Mutating a helical minibinder against Stage V sporulation protein S

The target was Stage V sporulation protein S from Chloroflexota: MNVIKVASHSRPYKVAGAIAGVFREHRRAEIQVIGAGAVNQAVKALIIARSYLLEDGYTPVVIPLFVDIEIHGRVRTAIRFVVLDASDTEAIQHVPLHMELPPEPGTESDGGEEDSSETEENTSSE

The starting design was a minibinder of 64 residues: QSNLSPEERRQAEREFAMRYLQIMFFKLSIAETEEDIEALFRESDYFAERLEEYEQFLEELAAQ

Modelled complex:
Amino acid sequence: MNVIKVASHSRPYKVAGAIAGVFREHRRAEIQVIGAGAVNQAVKALIIARSYLLEDGYTPVVIPLFVDIEIHGRVRTAIRFVVLDASDTEAIQHVPLHMELPPEPGTESDGGEEDSSETEENTSSE
Amino acid sequence: QSNLSPEERRQAEREFAMRYLQIMFFKLSIAETEEDIEALFRESDYFAERLEEYEQFLEELAAQ
């Protein structure tokens, strides 16, 4: 799933064009941001993209959700915006309000699989 | 009173941001004029500045 990542210096009109383009092709677009500046540019881009999609006869809705991302052992909060058509009620029902992503590839990405065959559990009690 | 855990700070930031986003997208859903759209652009700038200040405030509070 291709997610449009927006930075604090992204140009809203250019991002809006990308959002509309992806939506026309897939009937869905997803945008992800970290930090207040990037949120600002993404919201502006979404406002513009809504106008484009309305002119095309769609009824776009924007669903924000939080994504927790672990980077270098620290958890950071990203915001993801999901753009869907209001008629696509099944897709809308499947958008969670919050999710956690696995650690980014290329950063200590050797976790997440069950490969321990040692079941030695210390009974540390309180 | 002034010791916020990292998770509590993130939760406070999420609640602040979500409230703004809910208001923004509600206003967008009823926007009818170009003036409404232009106002939302200005509100987005204003909110981004407030979110940065709120994050800094929470960080200072956690540092006691």

The site on the target lay across a helix and the neighboring strands. The helix offered a largely nonpolar face of Ala36, Val39, Val43, Leu46, Ile47 and Ile48, punctuated by Asn40, Lys44 and Arg50. The strands contributed Val62, Pro64, Phe66, Val75, Thr77, Ile79 and Phe81, with the acidic Asp68 to one side. The binder's first helix ran over the strands and onto the target helix, while its second helix lay along that target helix. All structures and effects described here were computed, and none was measured by experiment.

The first mutant, R14L/F25Q/L28F/F47R, was predicted to strongly disfavor binding to the target. In the starting binder, Arg14 formed a salt bridge with the target's Asp68 and lay against Phe66 and Thr77. The binder's Phe25 sat among the target's Leu46, Val62, Pro64 and Phe81, its Leu28 met Ile47 and Arg50, and its Phe47, on the second helix, covered Val39. The mutant could not be placed reliably on the target. Putting polar or charged groups where aromatic rings had covered nonpolar surface was a plausible cause, but no single mutation could be blamed.

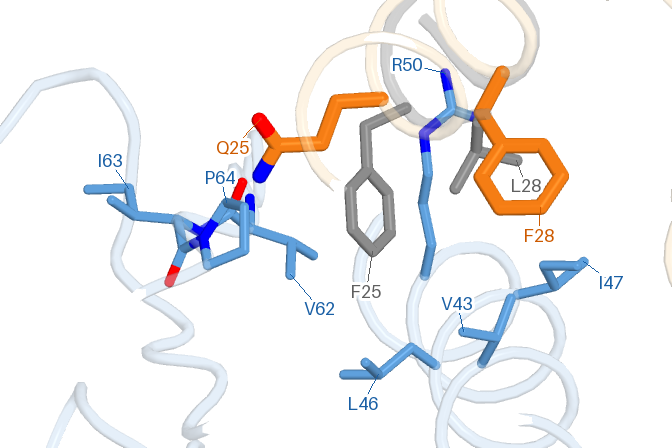
F25Q and L28F with the mutant laid onto the earlier pose, near the target's Leu46, Ile47, Arg50, Val62 and Pro64; in the close-ups, old side chains are gray, new ones orange and target residues blue. Dashes in these pictures mark polar contacts in a single prediction; the text counts only contacts that most of the models share.

Given R14P/F41Q, the binder was predicted to bind the target less well. Pro14 still touched the target's Phe66 but lost Thr77 and the salt bridge to Asp68. On the binder's second helix, Phe41 had spread across the target's Lys44, Ile47 and Ile48, whereas Gln41 only grazed Ile47. Proline lacks the amide hydrogen a helix normally uses, and glutamine is a poor substitute for a broad hydrophobic ring, so either could have contributed.

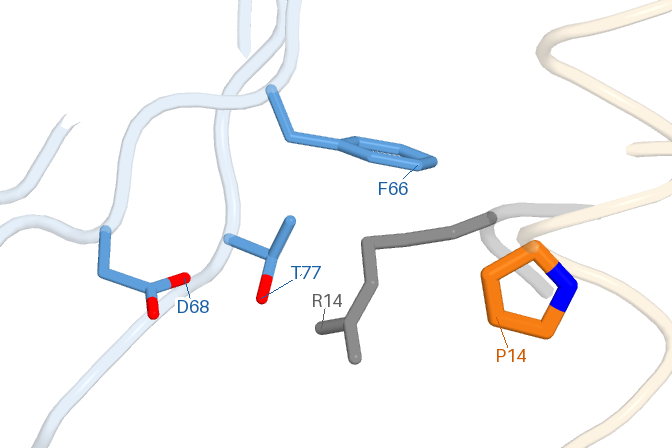
R14P beside the target's Phe66, Asp68 and Thr77.

I'd call M24F neutral for predicted binding. Met24, on the binder's first helix, rested on the target's Val43. Phe24 kept that contact and reached Ile47 too, while the binder's Arg14 picked up the target's His98. The position apparently had room for either hydrophobic side chain, but the added contacts brought no clear benefit, and the starting design stayed in place.

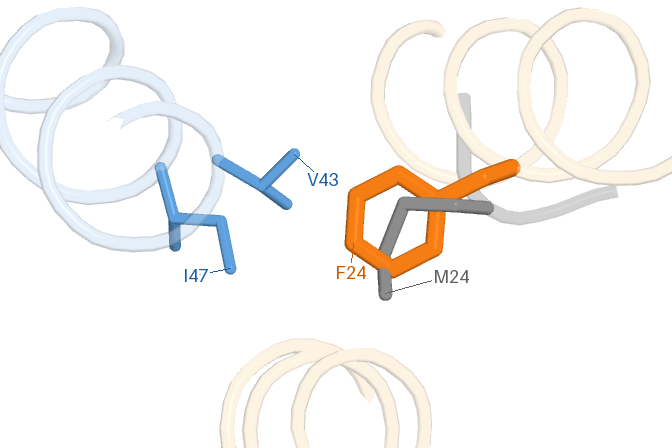
M24F with the target's Val43 and Ile47.

With A17I, the binder held the target more firmly in the model. Ala17, on the first helix, had reached only the target's Phe66, and Ile17 bridged Phe66 and Ile79. The likely explanation was that a longer side chain filled space over the strands that a methyl group had left open, burying more nonpolar surface. This mutant became the best design so far, and A17I was carried forward.

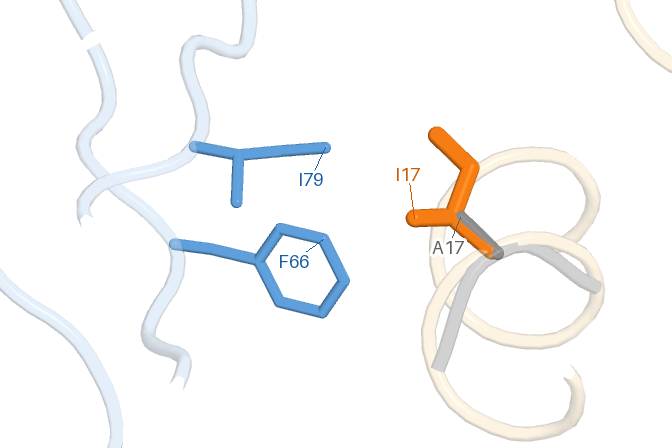
A17I with the target's Phe66 and Ile79.

L21K was expected to weaken binding severely. The binder's Leu21, one helical turn beyond Ile17, nestled among the target's Pro64, Ile79 and Phe81. With lysine there, no dependable model of the complex emerged. That patch offered no acidic partner, so I read this as the cost of stripping water from a charge in hydrophobic surroundings. The mutation was dropped.

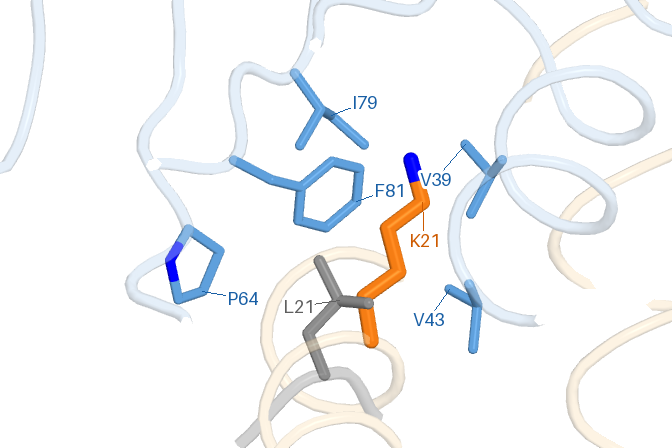
L21K with the mutant laid onto the earlier pose, near the target's Pro64, Ile79 and Phe81.

S44L, on the binder's second helix, was computed to disfavor binding heavily. Ser44 had made a hydrogen bond to the target's Asn40, which Leu44 exchanged for a nonpolar contact with Val43. The damage extended to the binder's first helix, where Met24 left the target's Val43, Phe25 left Leu46, and Leu28 lost its backbone hydrogen bond to Arg50. This suggested that leucine both removed a polar partner for the target's Asn40 and, by its bulk, disturbed the way the whole binder sat.

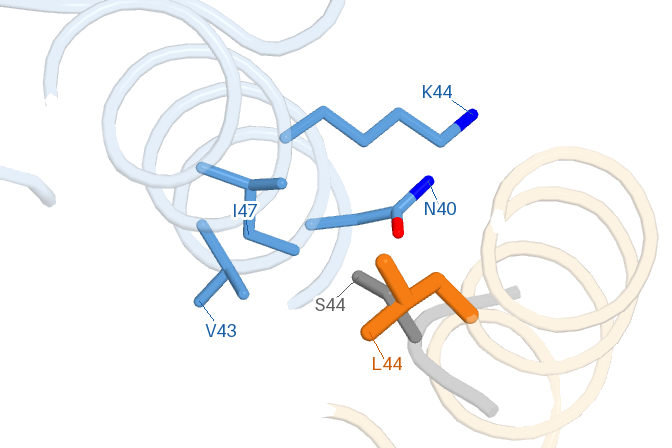
S44L among the target's Asn40, Val43, Lys44 and Ile47.

Given L40Y, the binder was likely to bind the target far worse, according to the prediction. Leu40, also on the second helix, only brushed the target's Ile47, yet the tyrosine mutant had no trustworthy bound arrangement. Losing so light a contact hardly explained the result. The larger ring and its hydroxyl may have crowded the interface or upset the packing of the binder's own helices. The A17I design remained the best so far.

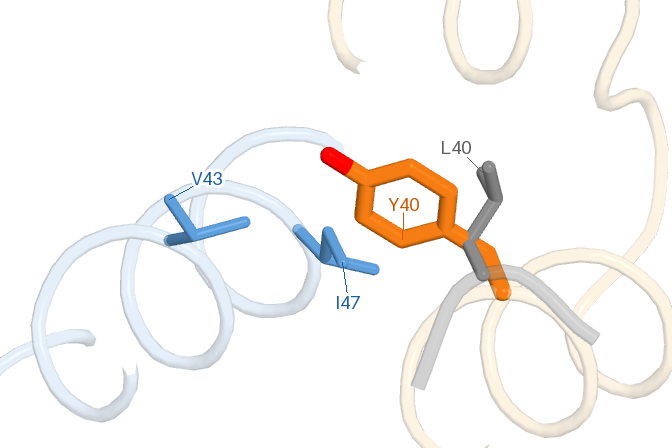
L40Y with the mutant laid onto the earlier pose, near the target's Val43 and Ile47.

I'd call L28A/F57Y a winner for predicted binding. At the end of the binder's first helix, Ala28 gave up leucine's side-chain contact with the target's Arg50 but kept Ile47 and the backbone hydrogen bond to Arg50. Position 57 made no lasting contact with either side chain. Elsewhere, the binder's Tyr20 came onto the target's Val39 and Val43, and its Phe25 traded Pro64 for Ile47. The binder's Ile37 left Ile47, and its Ala31 lost a backbone hydrogen bond to Arg50. A smaller residue at 28 may have let the first helix settle against the target helix, although the mutations were not tested separately. Both were kept in the new best design so far.

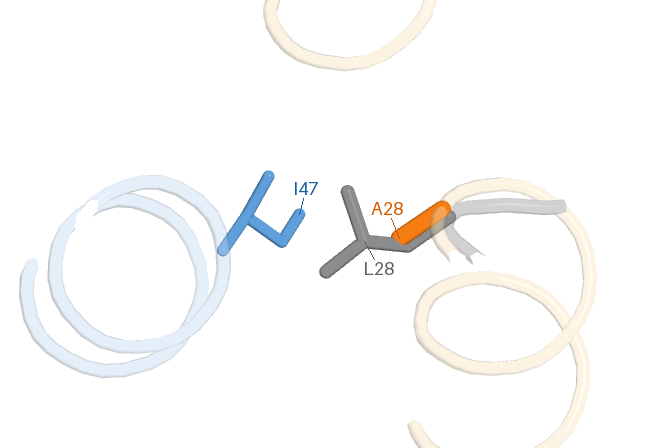
L28A beside the target's Ile47, with the old binder laid onto the new pose.

With N3G/E55Q, the modelled binder held the target about as firmly as before. Position 3, in the binder's N-terminal loop, stayed clear of the target. Glu55, on the second helix, had lain against the target's Ala36 and hydrogen bonded to its backbone, while Gln55 barely reached it. The pose also shifted: the binder's Arg10 moved from the target's Val75 to His98, its Ile17 moved from Phe66 to Pro64, and its Glu13 met Phe66 as Met18 left it. These exchanges seemed to balance, and the mutant was not adopted.

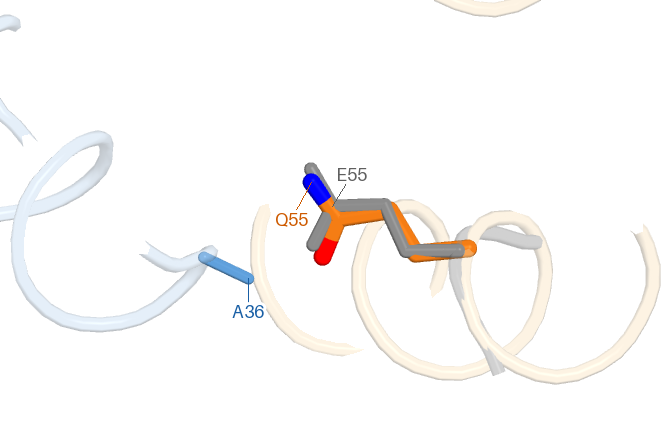
E55Q near the target's Ala36, with the old binder laid onto the new pose.

Q11R/E55Q was expected to leave binding much as it was. Neither glutamine nor arginine at position 11 of the binder's first helix engaged the target consistently. Gln55 again lost the hydrogen bond to the target's Ala36, and the binder's Arg10 slipped off Val75. Together with the previous mutant, this implied that these peripheral contacts were dispensable. Neither mutation was taken forward here.

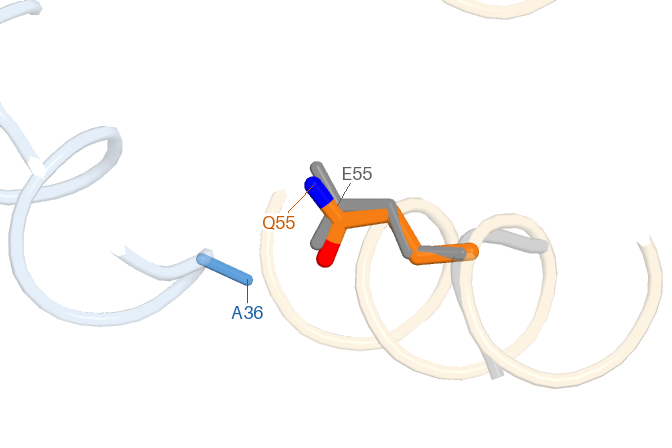
E55Q next to the target's Ala36, with the old binder laid onto the new pose.

F16Y, within the binder's first helix, was predicted to disfavor binding. Neither ring had a persistent contact with the target, so the effect looked indirect. The binder's Tyr20 came away from the target's Val39 and Val43, and Met24 also lost Val43, while the binder's Leu21 and Ile37 regained Ile79 and Ile47, respectively. Uncovering that part of the target helix may have outweighed the gains, but the contacts did not show how an added hydroxyl would cause it.

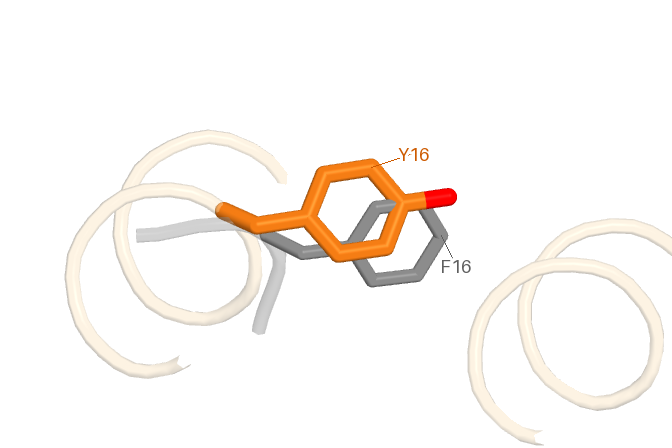
F16Y on the binder, with no target residue close enough to be drawn.

Given D45E/E55Q, the binder was modelled as binding the target much worse. Asp45, on the second helix, had served both the target's Asn40, through a hydrogen bond, and Lys44, through a salt bridge. Glu45 kept the salt bridge and lay along Lys44 but lost Asn40, and Gln55 again just skimmed Ala36. The binder's Tyr20 left the target's Val39 and Val43, and its Phe25 left Ile47, which Ile37 now touched. Since E55Q had been tolerated in other mutants, D45E was the likelier culprit, though it was never tested alone. Its extra methylene probably carried the carboxylate out of position for Asn40.

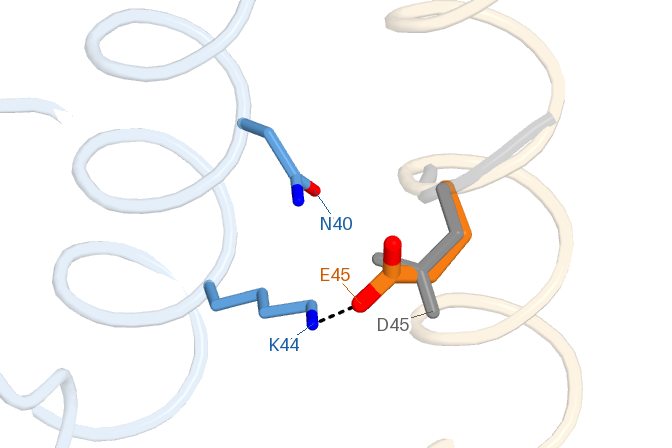
D45E with the target's Asn40 and Lys44.

I'd call R14W neutral for binding as computed. The binder's Arg14 had touched the target's Phe66 and paired with Asp68. Trp14 gave up the salt bridge, lay against Pro64, Phe66 and Leu97, and hydrogen bonded to the backbone of Pro64. The binder shifted, with its Arg10 moving from the target's Val75 to Phe66 and His98, its Glu13 replacing Met18 on Phe66, and its Tyr20 leaving Val39. The salt bridge thus appeared replaceable by a large ring with its own hydrogen bond donor, but without net gain, so arginine stayed.

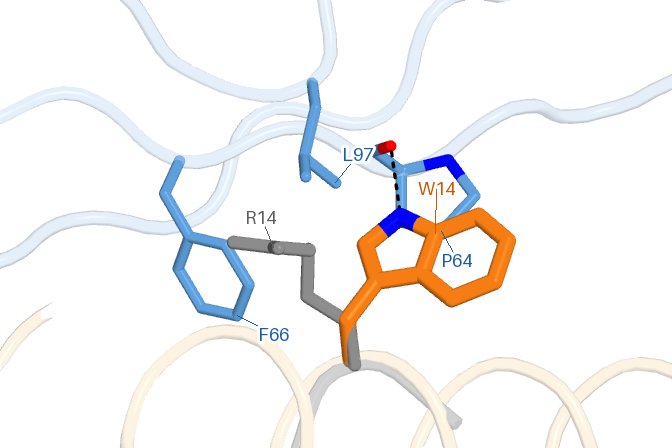
R14W with the target's Pro64, Phe66 and Leu97, and the old binder laid onto the new pose.

With I17K, the binder was predicted to hold the target just about as firmly. Like isoleucine, Lys17 touched the target's Phe66 and Ile79, and it added a hydrogen bond to the backbone of Thr77. The binder's Leu21 regained the target's Ile79, and its Arg10 lost Val75. Lysine's methylenes presumably supplied the nonpolar reach while its amino group found a polar partner, an option it seemed to lack at position 21. Ile17 was retained.

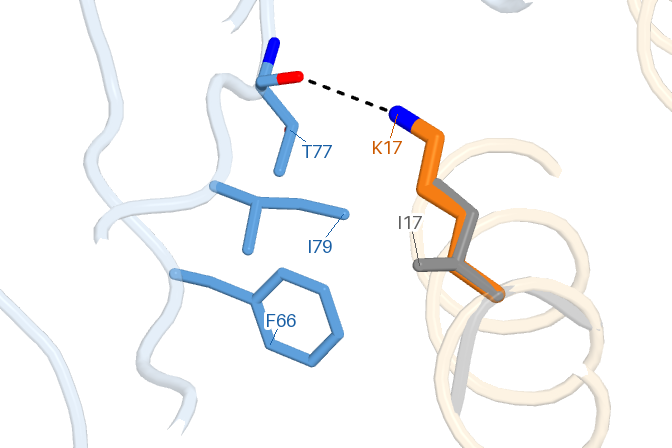
I17K with the target's Phe66, Thr77 and Ile79.

N3G/R9A/F26Y/E55Q was expected to improve binding. Position 3 in the binder's loop and positions 9 and 26 on its first helix had no sustained contact with the target before or after. Gln55 lost the hydrogen bond to the target's Ala36, and the binder's Phe25 lost Ile47, so the contacts did not account for the gain. Because N3G/E55Q had been neutral, R9A, F26Y or their combination with that pair was implicated, perhaps through an effect on the binder's own fold. All four were carried forward as the best design so far.

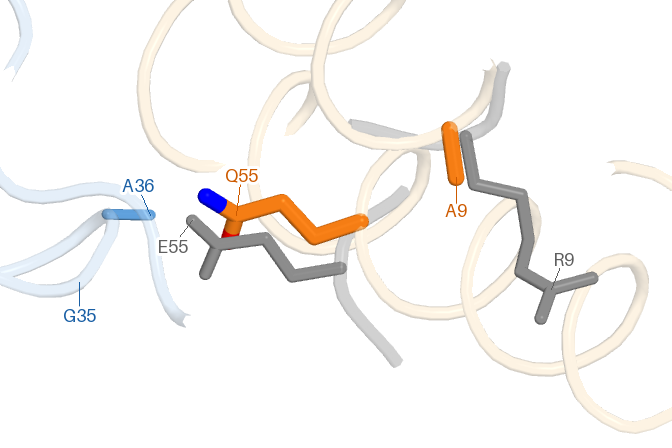
E55Q and R9A, with the target's Gly35 and Ala36.

T33S, in the loop between the binder's helices, had a neutral predicted influence on binding. Neither threonine nor serine engaged the target, and no contacts changed elsewhere. That fitted a conservative exchange that kept the hydroxyl and removed only a methyl group. Thr33 stayed.

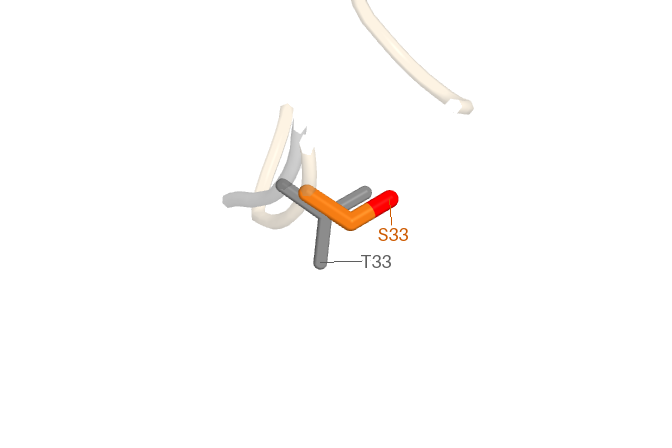
T33S on the binder, with no target residue near enough to be shown.

Given R14M/L21K/M24F/L40V, the binder was predicted to bind the target far worse. Its Arg14 had engaged the target's Phe66 and Asp68, its Leu21 Pro64 and Phe81, its Met24 Val43, and its Leu40 Ile47. The mutant yielded no credible complex in which to trace new contacts. L21K alone had done the same to an earlier design, whereas M24F had been tolerated, so the lysine was the leading suspect. The parts played by R14M and L40V remained unknown.

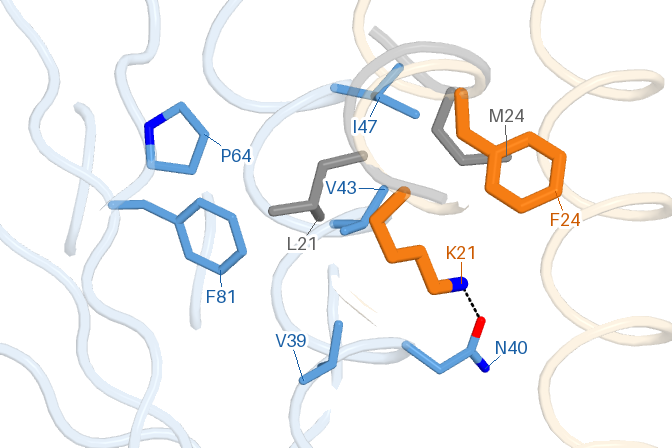
L21K and M24F, with the target's Val39, Asn40, Val43, Ile47, Pro64 and Phe81.

The best design overall carried N3G/R9A/A17I/F26Y/L28A/E55Q/F57Y. It was predicted to bind far better than the starting design, and its interface was modelled with confidence.

Its sequence was: QSGLSPEEARQAEREFIMRYLQIMFYKASIAETEEDIEALFRESDYFAERLEEYQQYLEELAAQ

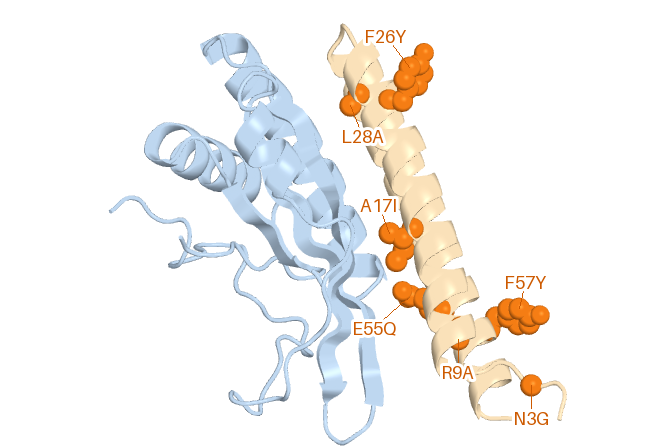
The final complex, with the target in pale blue, the binder in pale orange and the side chains that differ from the start as orange spheres.

Taken together, the predictions favored a binder that covered the target's nonpolar strands and helix with well-fitted side chains. Binder position 17 did best with enough length to span the target's Phe66 and Ile79, from either isoleucine or lysine. Position 21 called for a hydrophobic residue such as leucine against Pro64 and Phe81. Phenylalanines at binder positions 25 and 41 covered the target's Leu46, Val62 and Phe81 and its Lys44, Ile47 and Ile48, respectively, although both were replaced only alongside other mutations. The binder's Tyr20 and a methionine or phenylalanine at 24 suited the target's Val43. Alanine sufficed at 28, where the bond to the target's Arg50 came from the backbone, and position 14 accepted arginine or tryptophan.

Around the target's Asn40 and Lys44, the predictions favored short polar side chains, namely the binder's Ser44 and Asp45. The changes to avoid were lysine at binder position 21, leucine at 44, tyrosine at 16 or 40 and, less certainly, glutamate at 45, proline at 14 and polar replacements for the interface phenylalanines. Extra contacts alone did not ensure better predicted binding, and the safer choices were those that preserved both the hydrophobic cover and the hydrogen bonds to the target's Asn40.